# Side-Chain Choices in a Minibinder Against a YdhG-like Protein

The target was a bacterial YdhG-like domain-containing protein. Its binding site combined strand residues with surrounding loops, presenting aromatic side chains alongside charged ones.

Target sequence: MHSKPKTVDDYISNFEPEVQTKLKAIREIVLEEAPKASECISYEMPTYKLRGNLVHFGAFKKHIGLYPTPGGISEFAQELAMYTGAKGSVQFPLDEDLPLDLIRRIVRFRVAQANDDTGG

Starting design, a helical minibinder of 89 residues: MEELLNMFEDTINRIEEGTGSLEENVYIIMIILEVIKEKLEVEFPNAEEAVSLIEEVMERQSKKPKPDVEELRRLLEELREMVEELESQ

Co-folded model of the target and the binder:
Amino acid sequence: MHSKPKTVDDYISNFEPEVQTKLKAIREIVLEEAPKASECISYEMPTYKLRGNLVHFGAFKKHIGLYPTPGGISEFAQELAMYTGAKGSVQFPLDEDLPLDLIRRIVRFRVAQANDDTGG
Amino acid sequence: MEELLNMFEDTINRIEEGTGSLEENVYIIMIILEVIKEKLEVEFPNAEEAVSLIEEVMERQSKKPKPDVEELRRLLEELREMVEELESQ
Repeated sequence: MHSKPKTVDDYISNFEPEVQTKLKAIREIVLEEAPKASECISYEMPTYKLRGNLVHFGAFKKHIGLYPTPGGISEFAQELAMYTGAKGSVQFPLDEDLPLDLIRRIVRFRVAQANDDTGG
Repeated sequence: MEELLNMFEDTINRIEEGTGSLEENVYIIMIILEVIKEKLEVEFPNAEEAVSLIEEVMERQSKKPKPDVEELRRLLEELREMVEELESQ
């Protein structure tokens, strides 16, 4: 049993190298698209906040879960239709390549949405 | 595990009380349940019943326009009992 991670670096370090590579790719996208977001661990997974929850992500037995809130899912519903998901989540199988361009567009949309809420 | 189950309960209470955003609370519950499922699979070799129950409830909840609070509370109660049993072995 691994100890509860305190940082995103700690979290990622607990996984096999191939999974680490995928987690680092998502982390890099979030950091590039949301440089002002705070990075922390919530619910034992990587968490990013920009005036509120921006996105969570984590690795599980057979998939990576992305949690960009319901707005991030509904805006991209057609492109996400091929994946298992819910109103606020989507699962990307670990035995497939991550759709990094799609993930980047989702995060970028969420950043714009978060900024718009305050610009009113 | 107990901390995660307490977080699950707290979020169910928020949904039932109407505190905060319903969409965000549903979003949080799905995250918590995914983490609970993963920890059960890692910590216990005989957790298949609990994992399957979580998966079934998550699937039903994902297809509903509104969360079924009674189903979520039943899941919480069953998980507490199953975890206690698994830890005693």

The binder's second helix lay across target Tyr43, Met45, His56, Phe60 and Tyr67, while its first helix met target Lys4, Tyr43 and Glu44. All structures and binding outcomes described here were computed, not measured. Each variant was made from, and compared with, the best design so far, called the reference.

## 1. Tyr27→Leu

Binder Tyr27, in helix 2, packed against target His56, Tyr67, Thr69 and Gly88, and hydrogen-bonded to His56 and the Tyr67 backbone. In the Tyr27→Leu mutant, target binding was predicted to be preserved. Leucine still touched target Tyr67, Thr69 and Gly88 but gave up His56 and the hydrogen bonds, and binder Ile31 lost contact with target Tyr43. The remaining nonpolar packing may have sufficed in this background. The starting design remained the reference.

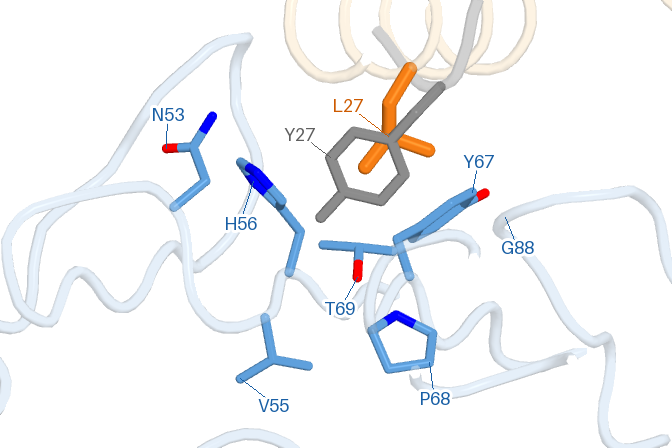
Tyr27→Leu, with the old side chain gray, the new one orange, and target residues, including His56, Tyr67 and Thr69, blue. These views use one predicted model apiece and draw its polar contacts as dashes; the discussion ignores those that don't recur across predictions.

## 2. Glu24→Thr

Binder Glu24, in helix 2, only grazed target Asn53. Against the target, the Glu24→Thr form was predicted to perform on a par with the reference. Threonine made the same marginal contact, suggesting that neither charge nor length mattered much here. It was not retained.

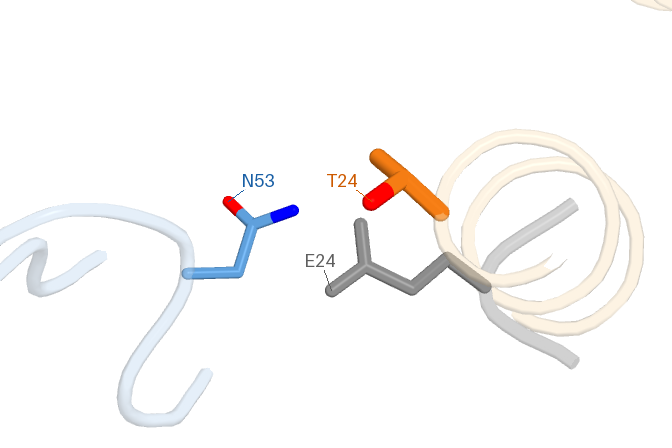
Glu24→Thr beside target Asn53.

## 3. Glu43→Tyr

Binder Glu43, late in helix 2, rested against the target's N-terminal Met1. The Glu43→Tyr mutant was classified as neutral in predicted affinity. Tyrosine kept that contact and added a hydrogen bond to the backbone of target His2. Chain ends are often mobile, which may make such a bond worth little. The reference was unchanged.

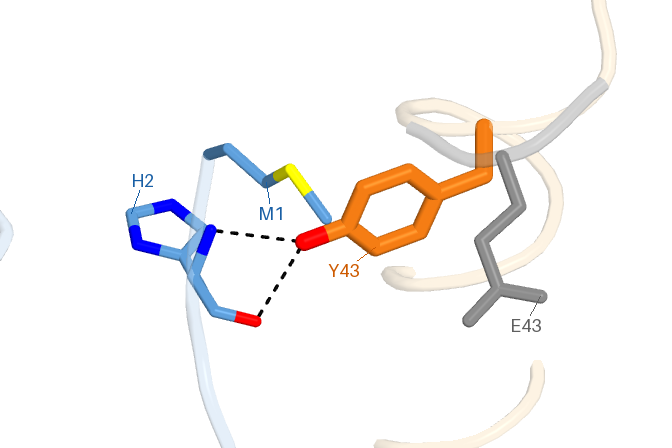
Glu43→Tyr with target Met1 and His2.

## 4. Ile28→Val

Binder Ile28, in helix 2, lay against target Tyr43. As for Ile28→Val, the binder was expected to bind about as well as before. Valine, smaller but also branched and nonpolar, still reached the ring, which probably explains the tolerance. Binder Tyr27 also picked up a contact with target Asn53. Isoleucine stayed.

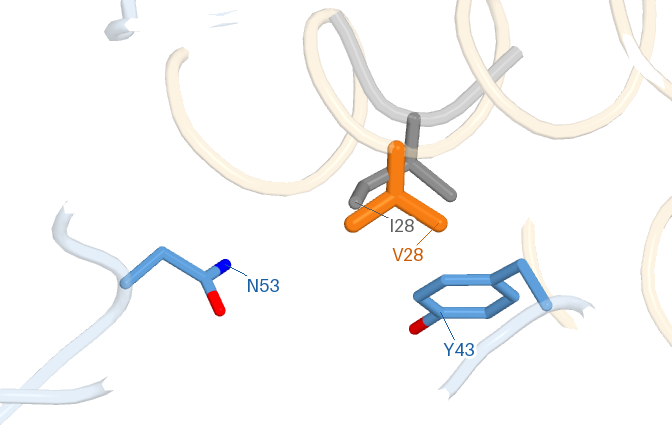
Ile28→Val near target Tyr43 and Asn53.

## 5. Val69→Thr

Binder Val69, in helix 4, had no persistent contact with the target. In the presence of Val69→Thr, modelled binding appeared unaffected. The similarly shaped threonine likewise stayed clear of the interface. A hydrogen bond between binder Glu34 and target Gln91 disappeared, apparently at little cost. The mutation was set aside.

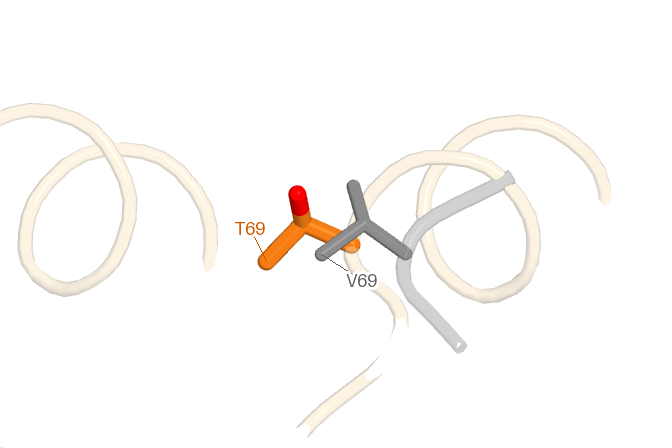
Val69→Thr, with no target residue near enough to be drawn.

## 6. Glu41→Tyr

Binder Glu41, in helix 2, just brushed target Lys61. Introducing Glu41→Tyr was predicted to leave binding intact. Tyrosine packed against the lysine, as aromatic rings often do along its aliphatic stem, but the contact was perhaps too peripheral to matter. The reference stood.

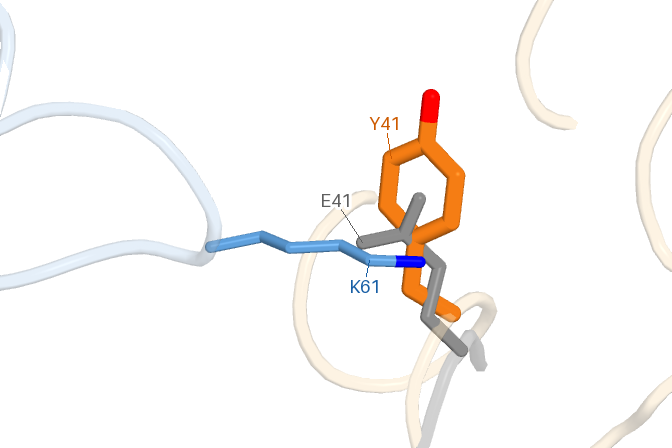
Glu41→Tyr beside target Lys61.

## 7. Glu43→Phe

Binder Glu43, which touched target Met1, was next replaced by phenylalanine. Computed target binding was preserved in this mutant. The ring packed against Met1 as tyrosine had, so a more hydrophobic partner for the methionine seemed to offer no advantage. Glutamate was kept.

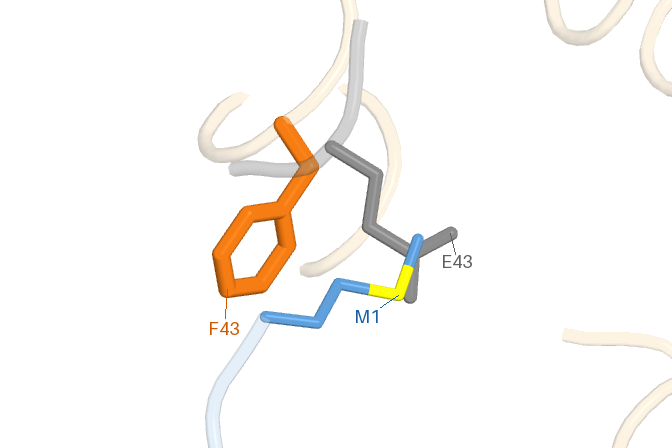
Glu43→Phe with target Met1.

## 8. Glu43→Arg

Glu43→Arg reversed the charge of the same binder residue next to target Met1. This form performed on a par with the reference in the predictions. Arginine made no lasting target contact, and the bond from binder Glu34 to target Gln91 was again lost. Taken with the aromatic variants, this implied that binder position 43 contributed little. The reference did not change.

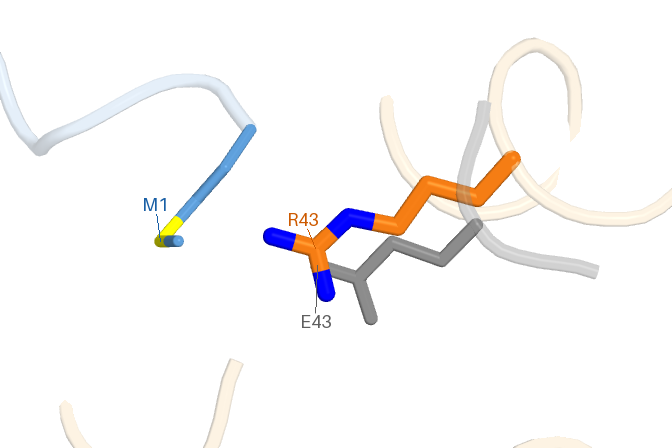
Glu43→Arg and target Met1.

## 9. Tyr27→Ile

Tyr27→Ile removed the binder ring that packed among target His56, Tyr67, Thr69 and Gly88, along with its hydrogen-bonding hydroxyl. The prediction classed the mutant as affinity-neutral. Isoleucine touched only target Thr69 and Pro70, and binder Ile31 parted from target Tyr43. The contacts do not explain why so much could be lost without penalty. Tyrosine remained.

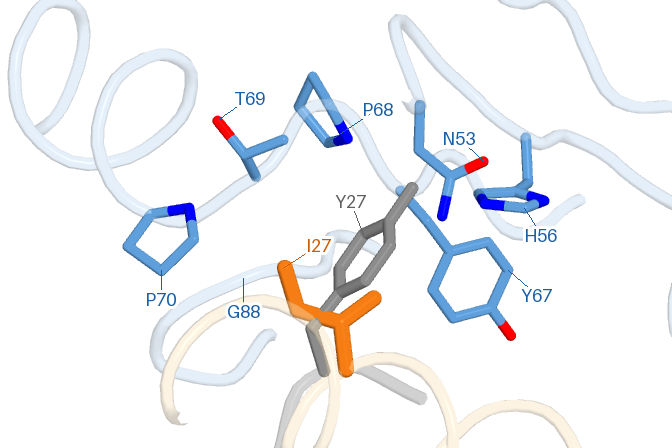
Tyr27→Ile among target residues including His56, Tyr67, Thr69 and Pro70.

## 10. Glu23→Pro

Binder Glu23, early in helix 2, leaned on target Pro70. With Glu23→Pro, the binder ended up with about the same predicted binding. The new proline did not engage the target, but binder Glu24 hydrogen-bonded to target Asn53, and binder Tyr27 traded target Gly88 for Asn53. Binder Glu3 also came near the like-charged target Glu44. Proline is least disruptive near the start of a helix, which may account for the tolerance. It was not adopted.

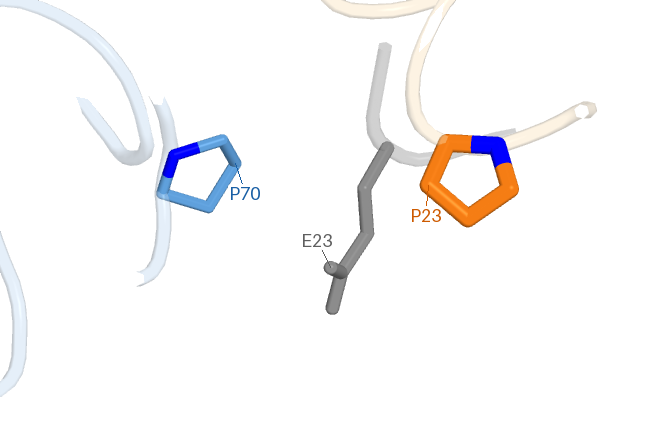
Glu23→Pro near target Pro70.

## 11. Ile29→Met

Binder Ile29 belonged to helix 2 but made no consistent target contact. With Ile29→Met present, computed binding appeared unaffected. Methionine made none either, although binder Glu24 again bonded to target Asn53 and binder Tyr27 exchanged target Gly88 for Asn53. A nonpolar swap off the interface probably altered little of consequence, and the starting design was still the reference.

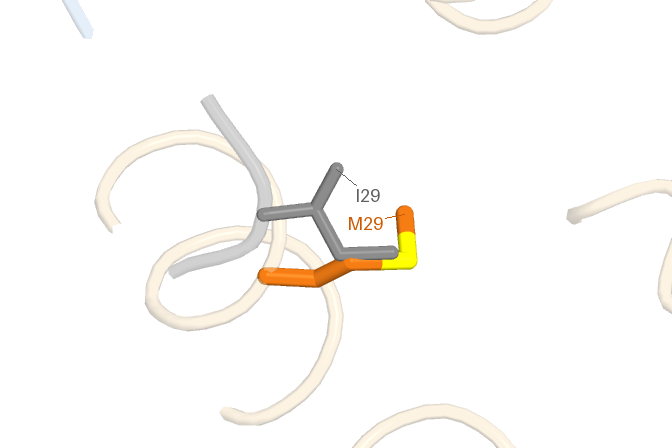
Ile29→Met, with no target residue within drawing distance.

## 12. Ser62→Glu

Binder Ser62, in helix 3, scarcely reached target Ala86. Introducing Ser62→Glu was predicted to raise binding to the target. Glutamate packed against target Ala86 and Lys87 and hydrogen-bonded to the Lys87 backbone, while its own backbone also bonded to that lysine. Elsewhere, binder Glu38 gained packing with target Lys61, and binder Tyr27 lost target Gly88.

The longer side chain probably let helix 3 engage a loop that serine could not hold, and its negative charge may have suited the neighboring lysine. This variant became the reference.

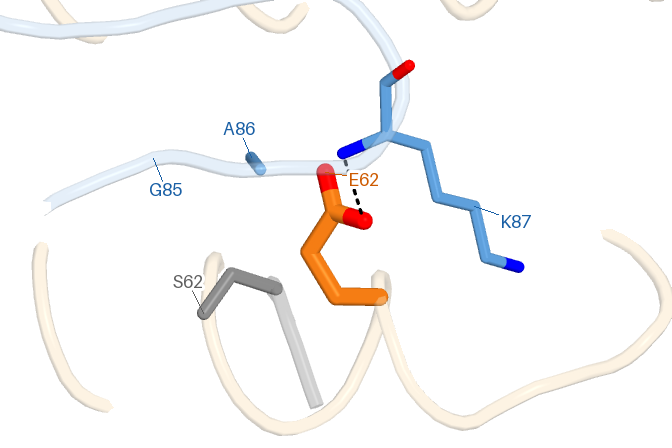
Ser62→Glu beside target Gly85, Ala86 and Lys87.

## 13. Leu4→Phe

Binder Leu4, in helix 1, sat against target Glu44. In the Leu4→Phe mutant, predicted target binding was diminished. Phenylalanine touched target Tyr43 as well as Glu44, but binder Glu3 now lay close to that glutamate, and binder Glu34 lost its packing with target Phe60. The bulkier ring may have shifted the binder, with repulsion and lost packing outweighing the added contact. Leucine was kept.

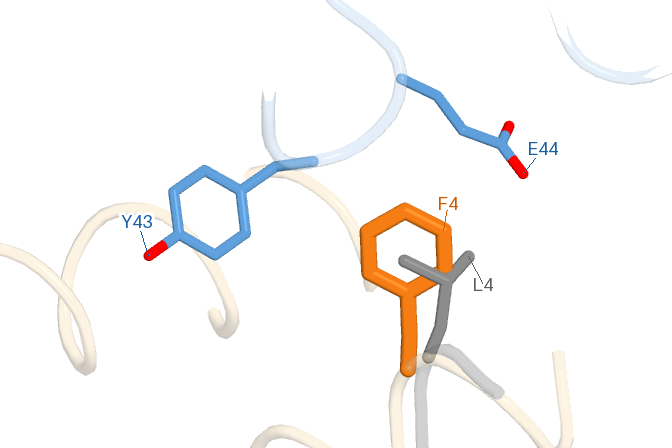
Leu4→Phe with target Tyr43 and Glu44.

## 14. Tyr27→Phe

In the reference, binder Tyr27 contacted target His56, Tyr67 and Thr69, hydrogen-bonding to His56 and the Tyr67 backbone. Against the target, the Tyr27→Phe form was predicted to perform worse than the reference. Phenylalanine kept the packing and extended it to target Pro70 and Gly88, but made no hydrogen bonds.

That loss alone is an incomplete explanation, since leucine and isoleucine had been tolerated without the bonds. A full-sized ring may cover the target's polar groups without satisfying them, or the position may have become more sensitive once binder Glu62 was present. The mutation was dropped.

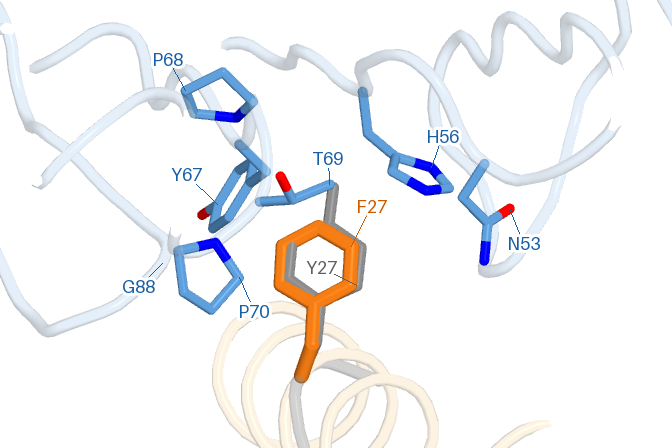
Tyr27→Phe among target residues including His56, Tyr67, Pro70 and Gly88.

## 15. Met7→Asn

Binder Met7, in helix 1, lay on target Tyr43. The Met7→Asn mutant was classified by prediction as affinity-enhancing. Asparagine maintained the contact, and binder Val35 gained packing with target Met45. A shorter, polar side chain may have suited the edge of this aromatic patch and let helix 2 settle against it, though the local contacts give no clear explanation. The new reference carried Met7→Asn/Ser62→Glu.

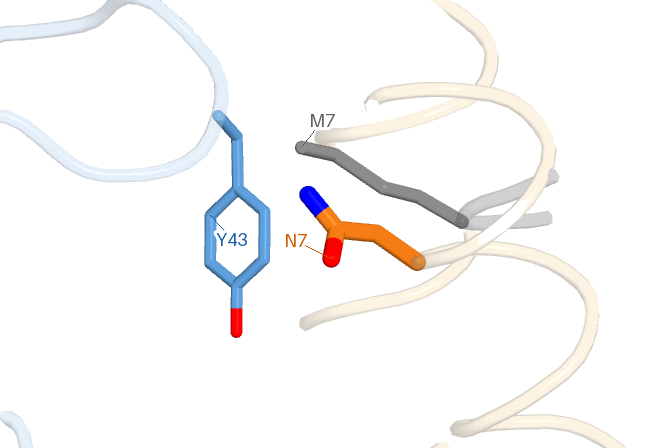
Met7→Asn beside target Tyr43.

## 16. Glu3→Met

Binder Glu3, in helix 1, formed a salt bridge with target Lys4. As for Glu3→Met, the binder was expected to bind about as well as before. Methionine found no steady partner, and binder Ile31 lost contact with target Met45. Surface salt bridges often yield little because water competes for both charges, as may have happened here. The reference was retained.

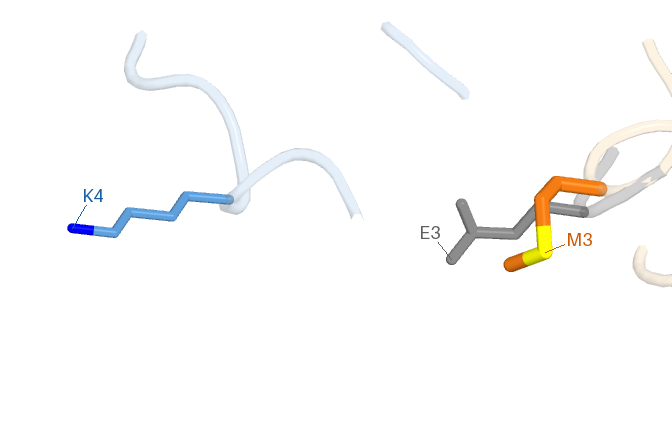
Glu3→Met and target Lys4.

## 17. Tyr27→His

Binder Tyr27 now packed against target His56, Tyr67, Thr69 and Pro70, with its hydrogen bonds intact. In the presence of Tyr27→His, modelled binding appeared diminished. Histidine touched target Tyr67, Thr69, Pro70 and Gly88 but lost His56 and the hydrogen bonds. Binder Glu23 also separated from target Pro70, and binder Ile31 from target Tyr43 and Met45. Histidine may have offered neither the reach of tyrosine nor the hydrophobicity of leucine and isoleucine, although those were tested in a different background. Tyrosine stayed.

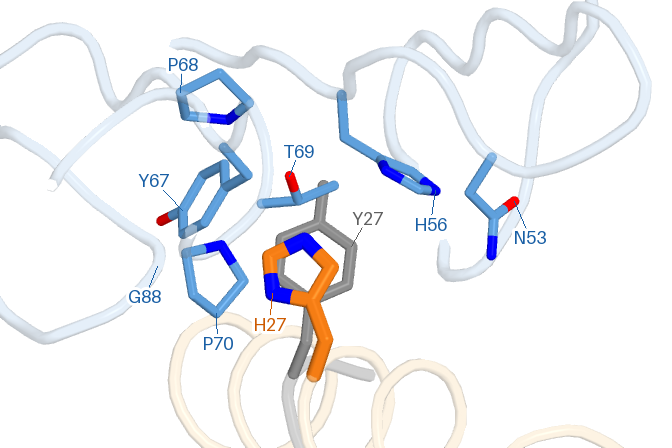
Tyr27→His among target residues including His56, Tyr67, Thr69 and Pro70.

## 18. Glu34→Asp

Binder Glu34, in helix 2, packed against target Phe60 and by this stage no longer bonded to target Gln91. Introducing Glu34→Asp raised predicted binding. Aspartate, shorter by a methylene group, kept the Phe60 contact and hydrogen-bonded to target Tyr67, while binder Val35 lost its contact with target Met45. The compact side chain probably fitted better beside the aromatic rings and had less flexibility to lose on binding. This variant became the reference.

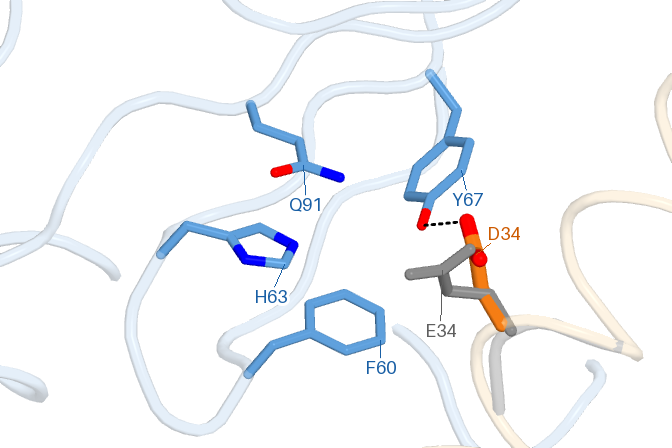
Glu34→Asp with target Phe60, His63, Tyr67 and Gln91.

## 19. Asp34→Ser

Binder Asp34 touched target Phe60 and hydrogen-bonded to target Tyr67. In the Asp34→Ser mutant, target binding was predicted to be preserved. Serine kept the packing without the hydrogen bond or the charge. This suggested that aspartate's advantage over glutamate owed more to its smaller size than to the bond. Aspartate was retained.

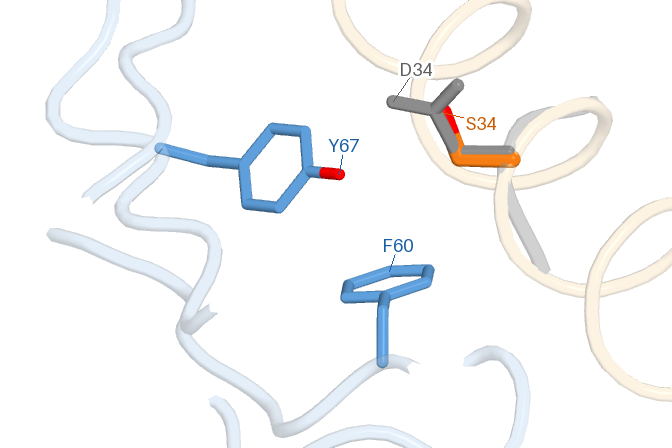
Asp34→Ser with target Phe60 and Tyr67.

## The final design

The best design carried Met7→Asn/Glu34→Asp/Ser62→Glu. It ranked far above the starting design in predicted binding, and its interface was modelled with confidence.

Final sequence: MEELLNNFEDTINRIEEGTGSLEENVYIIMIILDVIKEKLEVEFPNAEEAVSLIEEVMERQEKKPKPDVEELRRLLEELREMVEELESQ

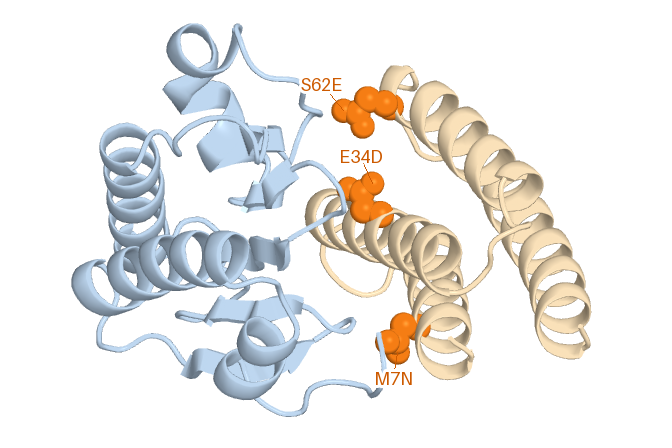
The final complex, with the target pale blue, the binder pale orange, and the side chains that differ from the start shown as orange spheres.

## What this target wants from a binder

The predictions favored a helix laid across the target's aromatic patch. Nonpolar binder residues Ile28, Ile31 and Ile32 gathered at target Tyr43, with Ile31 also reaching target Met45, His56 and Tyr67. Of these, only position 28 was varied, and it accepted valine. Binder Tyr27 supplied both packing and hydrogen bonds at target His56 and Tyr67. Binder Glu38 met target Phe60 and Lys61, and binder Lys39 paired with target Glu44, although neither was tested.

The predicted gains came from side chains whose length seemed to match their surroundings: the shorter, polar asparagine at binder position 7 beside target Tyr43, a short aspartate at position 34 beside target Phe60 (with serine about as good), and the longer glutamate at position 62, reaching target Ala86 and Lys87.

The predictions disfavored a bulky phenylalanine at binder position 4, and phenylalanine or histidine at position 27, where leucine and isoleucine were tolerated but tried only in the starting design. The mutations at binder positions 3, 23, 24, 29, 41, 43 and 69 made little predicted difference, even when they added a contact.